# Designing a nanobody against a Celeribacter phage head completion protein

The target is a phage head completion protein from Celeribacter, possibly a single domain of it: MRFDCKFAVFREVETGRDGMNEPVTEAQEIAKGWCAAASVSRERFDALGLSGTVEAVELVVGDAAALRDLRATDRVDLDGVSYRYVSQSARPEARRRFLNLIAVREVAA

The starting nanobody, numbered sequentially rather than by an antibody scheme, is: QVQLQESGGGLVQPGGSLRLSCAASGSVSIFLEMGWYRQAPGKQREQVATIRLDGKADYADSVKGRFTISRDNAKNTVYLQMNSLKPEDTAVYYCNALGLRNNRLLPRSWGQGTQVTVSS

Here is the predicted structure of the unmutated complex.
Amino acid sequence: MRFDCKFAVFREVETGRDGMNEPVTEAQEIAKGWCAAASVSRERFDALGLSGTVEAVELVVGDAAALRDLRATDRVDLDGVSYRYVSQSARPEARRRFLNLIAVREVAA
Amino acid sequence: QVQLQESGGGLVQPGGSLRLSCAASGSVSIFLEMGWYRQAPGKQREQVATIRLDGKADYADSVKGRFTISRDNAKNTVYLQMNSLKPEDTAVYYCNALGLRNNRLLPRSWGQGTQVTVSS
Repeated sequence: MRFDCKFAVFREVETGRDGMNEPVTEAQEIAKGWCAAASVSRERFDALGLSGTVEAVELVVGDAAALRDLRATDRVDLDGVSYRYVSQSARPEARRRFLNLIAVREVAA
Repeated sequence: QVQLQESGGGLVQPGGSLRLSCAASGSVSIFLEMGWYRQAPGKQREQVATIRLDGKADYADSVKGRFTISRDNAKNTVYLQMNSLKPEDTAVYYCNALGLRNNRLLPRSWGQGTQVTVSS
């Protein structure tokens, strides 16, 4: 398994309010590193109920506290392409050292 | 936009059960998260349960063991099975959804709410 892809995770954080008392948010990088990445298996793709207009990727990342509590609103950039976090999947042999993230994006029909 | 259609609310005796449903529609390819919130008179809206695309659920402590959230990704529908209902569960229950369109995260969408009343 080659860890030759770059990832970064961003979270929208409230930084203030505008003149209408609406929240102002900024994306903050909460994690980054090298990862191994691949398209999810067909089995997992089908189990998620995804359509052909959605690309799903699986990232193997080093275990870190910030990565254990990701939210659906978090953005996962993989080699400059933005995805949205879905979940963590189990990795039988690497669970203690790595996390296996699932993220999705729309592709043009 | 996203439209959420709730159903299944009503009046039930303590200890009874209800099943809420919420179907999502609109120009959205994927709903990353769906869920149920509730608001009792005089209280702030609170999370009841949420479920991610992969089926992972999170519950408020007050409903763990009694409520079960599930979703049908093919129908973009989320369900809340409510068992062992208590008067404290009386509230308007709101469906919500977090969708993705044109690779942008939409603001959370909310349903109109359905009343659940638990009374002897």

All structures and effects described here are computed predictions, not experimental measurements.

## 1. Asn102→Gln

Binder Asn102 in CDR3 hydrogen-bonds through its backbone to target Glu106. What does lengthening it to glutamine do?

The mutation is predicted to be tolerated, and the starting design remains the reference. Gln102 keeps the bond, as expected for a contact that does not use the side chain.

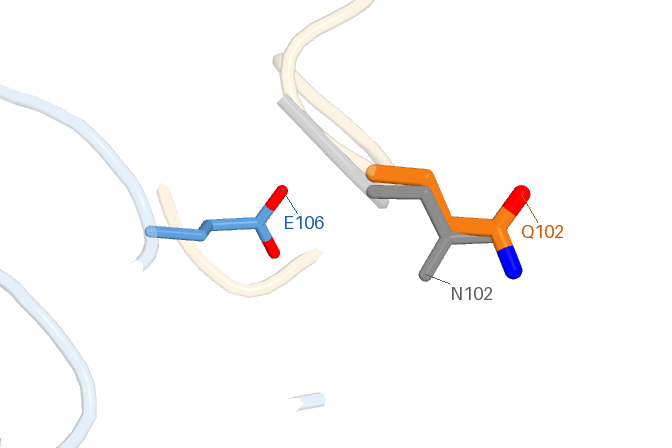
Asn102→Gln near target Glu106, with the old side chain in gray, the new one in orange and the target in blue. Here and below, any dashes link polar atoms that lie close in one sampled model; the description keeps to bonds found in a majority of the models.

## 2. Arg52→Ser/Leu100→Phe

Binder Arg52 in CDR2 hydrogen-bonds to target Tyr85, and Leu100 in CDR3 rests against target Arg84. How does this pair fare?

It is predicted to be tolerated, leaving the reference unchanged. Ser52 loses the bond and only grazes target Val86 and Ser87, while Phe100 lies against target Arg84 and Arg105. The gain may offset the loss, or both may matter little.

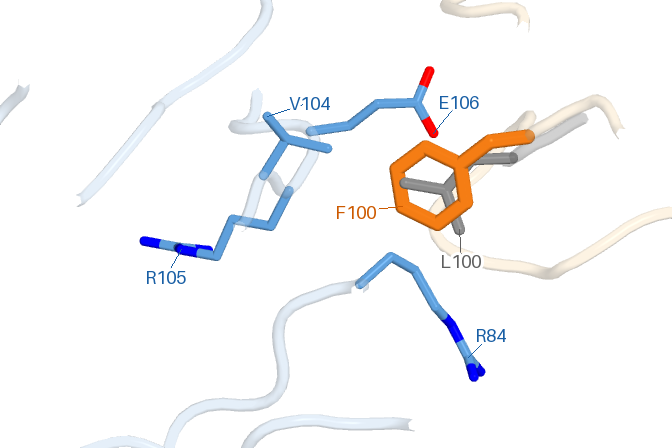
Leu100→Phe with target Arg84, Val104, Arg105 and Glu106.

## 3. Ser29→Ala/Leu100→His

Binder Ser29 in CDR1 hydrogen-bonds to target Glu106, and Leu100 contacts target Arg84. What follows when both change?

The predicted effect is damaging. Ala29 still touches target Glu106 but lacks the hydroxyl for the bond. His100 stays against target Arg84 with a more polar surface. Either mutation could be responsible.

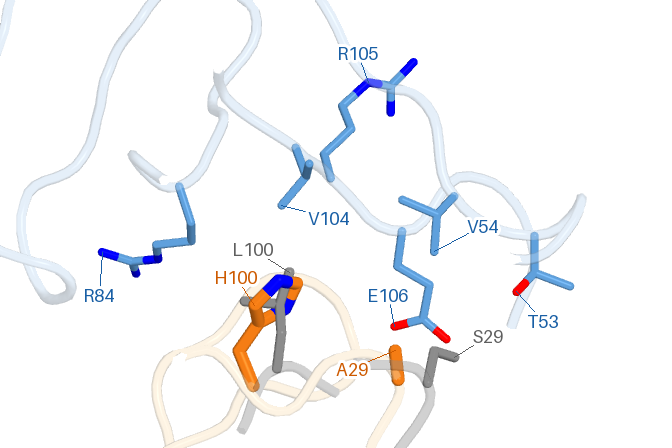
Ser29→Ala/Leu100→His with target Val54, Arg84, Val104 and Glu106.

## 4. Gly99→Ala/Arg104→Glu

Neither of these binder CDR3 residues touches the target consistently. Do an added methyl group and a reversed charge matter?

Both together are predicted to be tolerated, and the reference stays. The new residues make no lasting contact either, which probably explains the lack of effect.

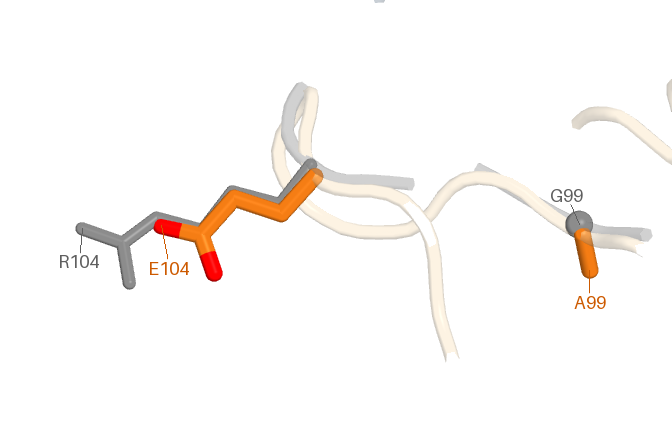
Gly99→Ala/Arg104→Glu, with no target residue close enough to draw.

## 5. Arg52→Ser/Leu106→Pro

Binder Arg52 bonds to target Tyr85, while Leu106 in CDR3 has no lasting target contact. What comes of changing them together?

This pair is predicted to be advantageous and becomes the reference. Ser52 only brushes the target and Pro106 stays clear of it, but binder Leu100 moves from target Arg84 to Arg105 and Glu106. Proline may favor a useful loop shape, although its effect is not isolated.

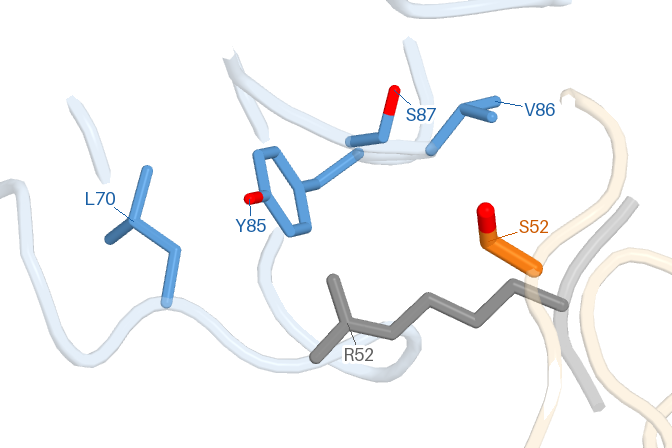
Arg52→Ser with target Leu70, Tyr85, Val86 and Ser87.

## 6. Leu53→Val/Lys56→Leu

In the binder's CDR2, Leu53 sits against target Val86 and Lys56 grazes target Gln88. How does the design respond?

It is predicted to be damaging. Val53 still meets target Val86, and Leu56 makes no lasting contact. In the binder's CDR3, Leu98 loses target Ala72 and Leu100 loses target Arg105. The shorter valine may seat the binder differently, but the lysine's loss could also contribute.

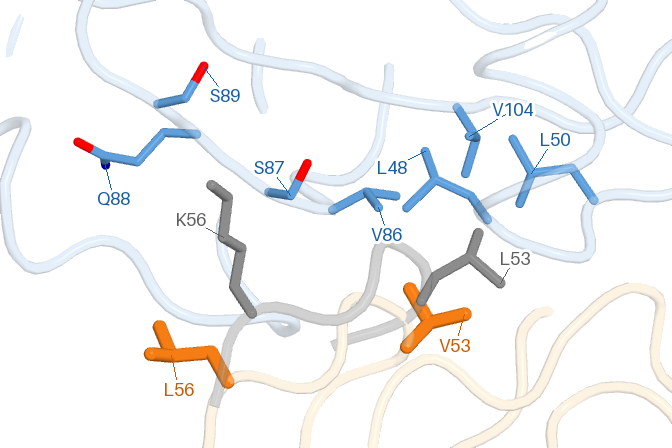
Leu53→Val/Lys56→Leu with target Leu48, Leu50, Val86 and Gln88.

## 7. Leu53→Val/Leu98→Lys

Binder Leu53 contacts target Val86, and Leu98 in CDR3 covers target Ala72 and Thr73. What is the effect of this pairing?

The prediction is that it is damaging. Lys98 keeps only target Thr73, and binder Asp54 loses its hydrogen bond to target Ser87. Valine, shared with the previous design, is a suspect, though a charge may also suit this small patch poorly.

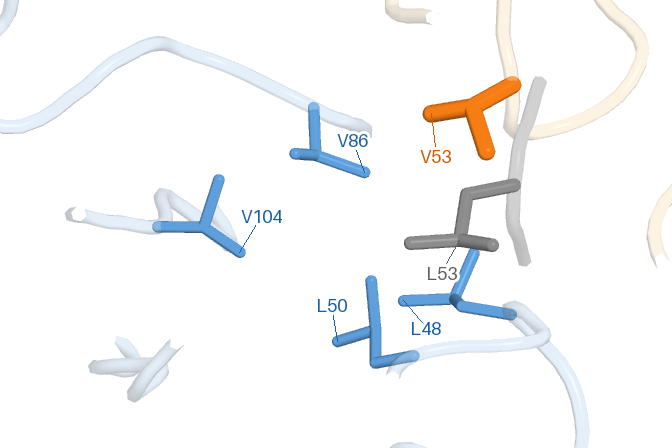
Leu53→Val with target Leu48, Leu50, Val86 and Val104.

## 8. Asp54→Met/Asn102→Asp

Binder Asp54 in CDR2 touches target Val86 and hydrogen-bonds to target Ser87. Binder Asn102 bonds through its backbone to target Glu106. What happens when one position loses an acid and the other gains one?

The exchange is predicted to be damaging. Met54 reaches target Leu48, Val86, Ser87 and Ile102 but gives up the hydrogen bond. Asp102 keeps its backbone bond while placing a negative charge beside target Glu106. The lost bond, the repulsion or both may outweigh the extra packing.

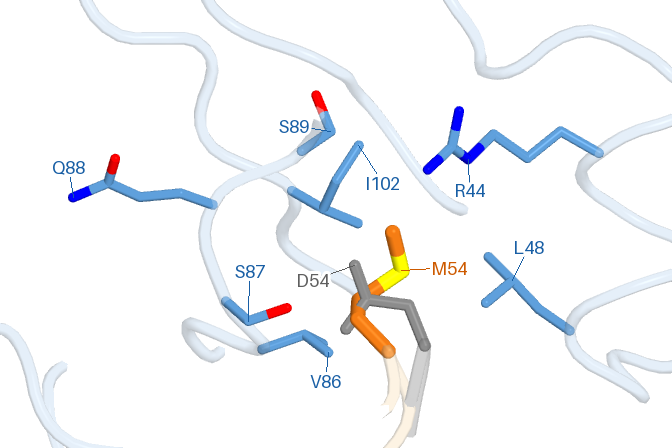
Asp54→Met with target Leu48, Val86, Ser87 and Ile102.

## 9. Leu53→Glu

Binder Leu53 lies against target Val86. How does an acidic side chain fare here?

It is predicted to be severely damaging, and the binder can no longer be placed reliably. The nearby target side chains are hydrophobic, so a carboxylate would probably shed water without finding a polar partner.

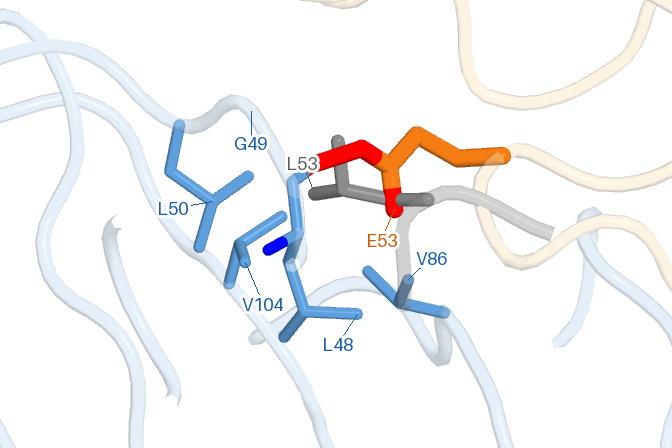
Leu53→Glu with target Leu48, Leu50, Val86 and Val104.

## 10. Arg101→Pro/Leu105→Phe

In the binder's CDR3, Arg101 skims target Glu106 and Leu105 rests on target Thr73 and Arg84. What do two ring-shaped replacements do?

Together they are predicted to be damaging. Pro101 meets target Arg84, Phe105 loses contact, and binder Asn102 and Asn103 lose their hydrogen bonds to target Glu106. The loop appears to rearrange, perhaps through proline's restricted backbone or phenylalanine's bulk.

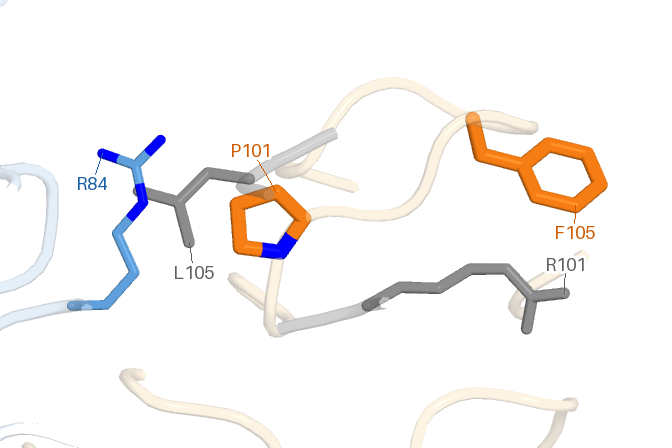
Arg101→Pro/Leu105→Phe near target Arg84, with the old binder laid onto the new pose.

## 11. Leu32→Tyr/Leu105→Ile

Binder Leu32 in CDR1 contacts target Arg84, as does Leu105, which also touches target Thr73. What results from replacing both?

The result is predicted to be severely damaging. Tyr32 spreads over target Ala72, Arg84 and Val104, while Ile105 keeps only target Thr73. Binder Leu98 loses target Ala72, so the large ring may be crowding CDR3, though this pair alone cannot establish that.

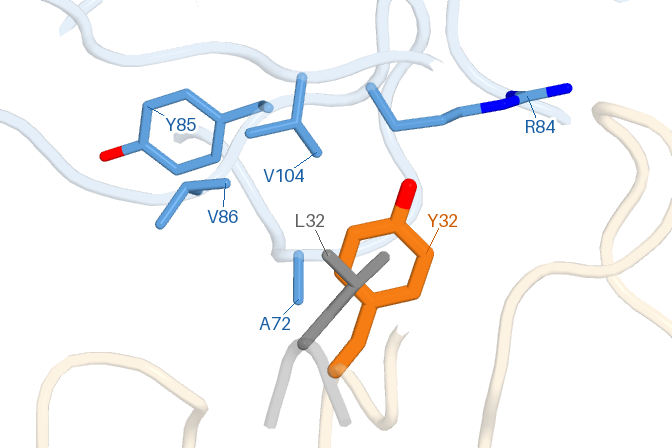
Leu32→Tyr with target Ala72, Arg84, Val86 and Val104.

## 12. Leu100→Pro

Binder Leu100 nestles against target Arg105 and Glu106. What does proline do at this point in CDR3?

Proline is predicted to be severely damaging, with no reliable binding pose. It shortens the side chain's reach, constrains the backbone and removes an amide hydrogen, any of which could unsettle the loop.

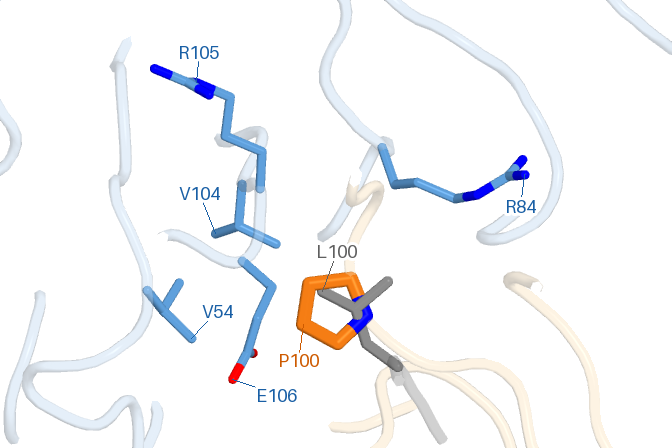
Leu100→Pro with target Val54, Arg84, Val104, Arg105 and Glu106.

## 13. Leu105→Ile

Binder Leu105 touches target Thr73 and Arg84. How does isoleucine behave on its own?

Alone it is predicted to be tolerated, and the reference stands. Ile105 keeps both contacts, although binder Leu98 loses target Ala72. The large penalty in design 11 therefore points to Tyr32, by itself or in combination with isoleucine.

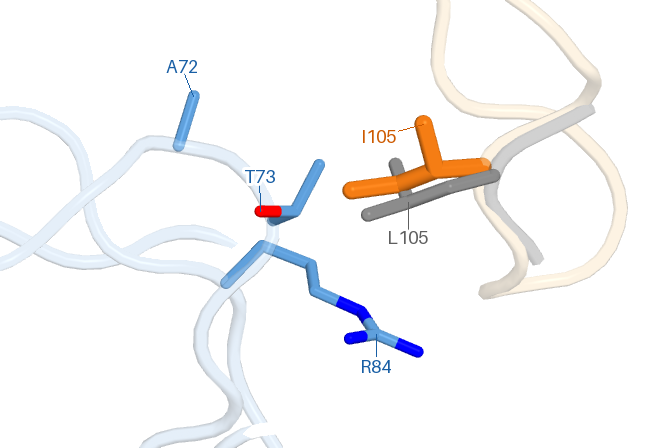
Leu105→Ile with target Ala72, Thr73 and Arg84.

## 14. Ser29→Lys

Binder Ser29 touches and hydrogen-bonds to target Glu106. What changes with a long, basic side chain?

This mutation is predicted to be tolerated, with no change of reference. Lys29 forms neither a salt bridge nor any lasting contact, but binder Ile30 shifts onto target Val54 and Glu106. The serine's bond seems dispensable here, which hints that His100 contributed to the penalty in design 3.

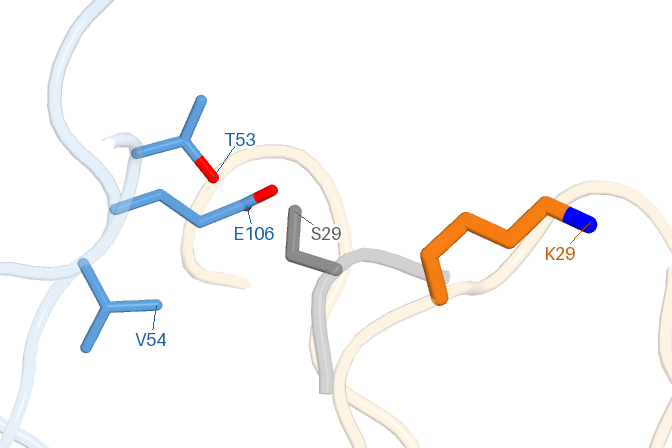
Ser29→Lys with target Thr53, Val54 and Glu106.

## 15. Leu53→Phe/Asn103→Arg

Binder Leu53 contacts target Val86, and Asn103 in CDR3 forms hydrogen bonds with target Glu106. How do larger residues fare at both sites?

They are predicted to be tolerated, so the reference is kept. The pose shifts, placing Phe53 against target Leu48 and Leu50 and bonding the Arg103 backbone to target Arg84. These gains may balance the hydrogen bonds lost from binder Asp54, Asn73 and position 103.

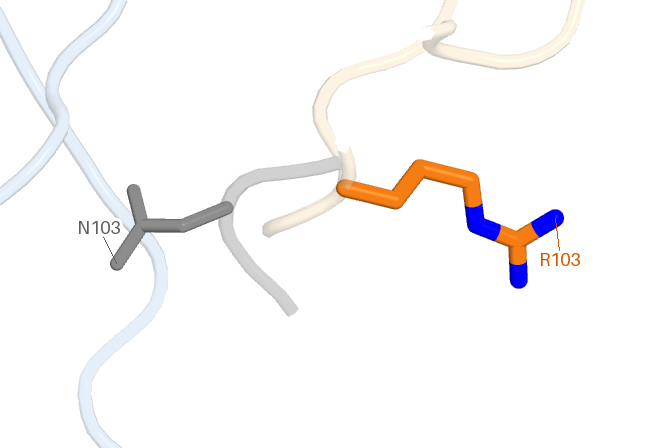
Leu53→Phe/Asn103→Arg shown at position 103, with the old binder laid onto the new pose and no target residue close enough to draw.

## 16. Leu100→Gly

Binder Leu100 lies against target Arg105 and Glu106. What does removing its side chain do?

Removal is predicted to be damaging. Gly100 hardly reaches target Glu106, the pose shifts, and binder Asp54 loses its bond to target Ser87. Taken with the earlier variants, this suggests that position 100 needs hydrophobic bulk.

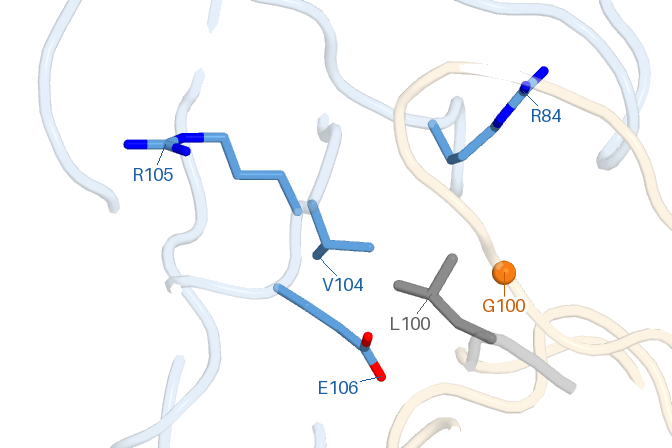
Leu100→Gly with target Arg84, Val104, Arg105 and Glu106.

## 17. Leu105→Thr

Binder Leu105 rests on target Thr73 and Arg84. What is the effect of a smaller, polar residue?

Threonine is predicted to be advantageous, and this design becomes the reference. Thr105 only brushes target Glu12 and Arg84, while binder Ile30 gains target Val54. The contacts do not readily explain the improvement, though a smaller residue may let CDR3 settle differently.

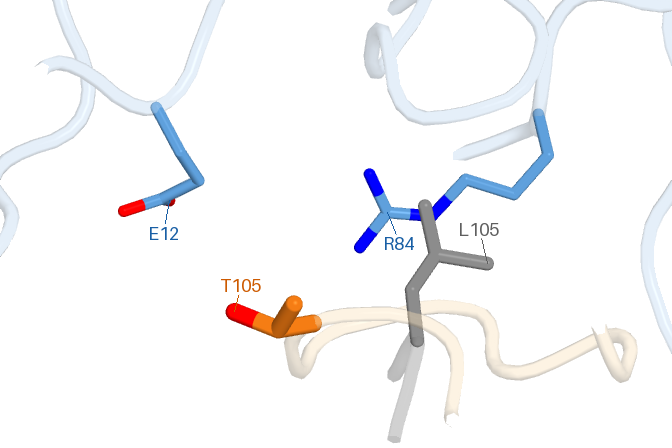
Leu105→Thr near target Glu12 and Arg84, with the old binder laid onto the new pose.

## 18. Lys56→His

Binder Lys56 in CDR2 now leans on target Ser87. How does histidine compare?

The swap is predicted to be tolerated and is not carried forward. His56 keeps that contact, and binder Ser52 comes against target Val86. A full positive charge appears unnecessary here.

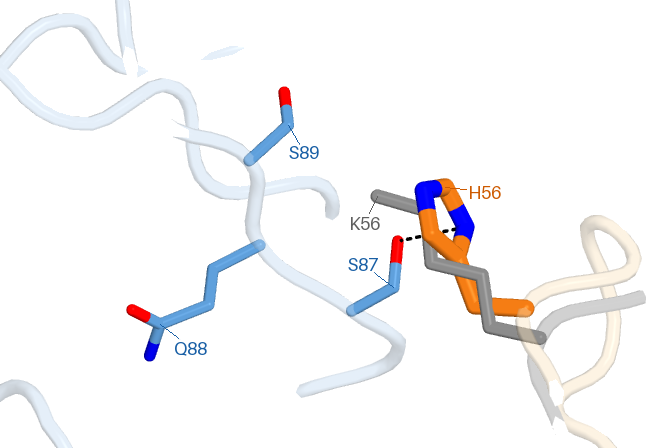
Lys56→His with target Ser87, Gln88 and Ser89.

## 19. Ser52→Gln/Asn103→Arg

Binder Ser52 grazes target Val86 and Ser87, and Asn103 now only skims target Ser82 and Arg84. What follows from lengthening both?

The pair is predicted to be advantageous and becomes the reference. Gln52 barely reaches target Ala72, whereas Arg103 lies against target Ser82 and bonds through its backbone to target Arg84. Binder Asn73 gains target Gly49, and Leu100 gains target Val54. Unlike in design 15, arginine replaces a residue with little to lose, but neither mutation is tested alone.

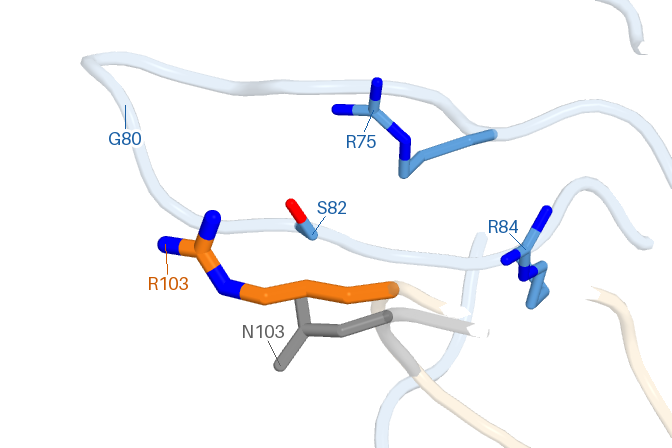
Asn103→Arg with target Arg75, Gly80, Ser82 and Arg84.

## The best design

Design 19 is the best overall, with a confidently modelled interface and a large predicted advantage over the start. It carries Arg52→Gln/Asn103→Arg/Leu105→Thr/Leu106→Pro.

Its sequence is: QVQLQESGGGLVQPGGSLRLSCAASGSVSIFLEMGWYRQAPGKQREQVATIQLDGKADYADSVKGRFTISRDNAKNTVYLQMNSLKPEDTAVYYCNALGLRNRRTPPRSWGQGTQVTVSS

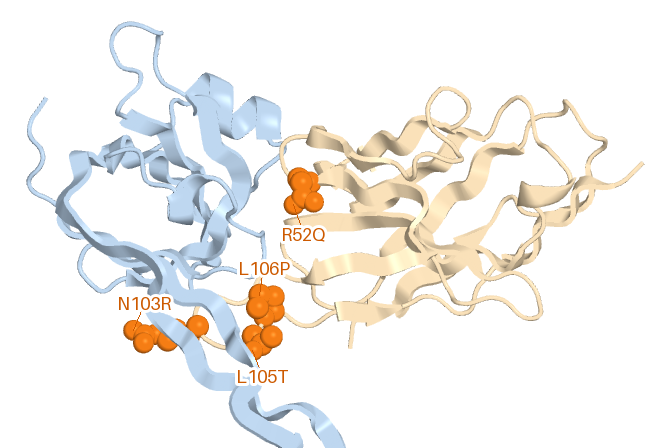
The whole final complex, with the target in pale blue, the binder in pale orange and side chains that differ from the start as orange spheres.

## What this target wants from a binder

The predictions favor a CDR3 that wraps around target Arg84. In the best design, the backbone of binder residues 101 to 104 hydrogen-bonds to it, while binder Leu32, Leu100 and Pro106 lie against it. Loop shape therefore seems important, and the favored loop has a small polar residue at 105, with Arg103 and Pro106 each arriving as part of a pair.

Hydrophobic side chains are favored at binder position 100, against target Val54, Val104, Arg105 and Glu106, and at position 53, against target Leu48, Leu50 and Val86. Leucine suits both, and phenylalanine is tolerated in the pairs tried. Binder Leu98 covers target Ala72 and Thr73. Hydrogen bonds join binder Asp54 to target Ser87, framework Asn73 to the backbone of target Leu48, and binder Ser29 to target Glu106, though the last is replaceable.

The predictions argue most clearly against glutamate at binder position 53 and proline or glycine at 100, and probably against tyrosine at 32. Paired mutations also cast doubt on valine at 53, lysine at 98, histidine at 100, proline at 101 with phenylalanine at 105, and methionine at 54 with an acid at 102 beside target Glu106.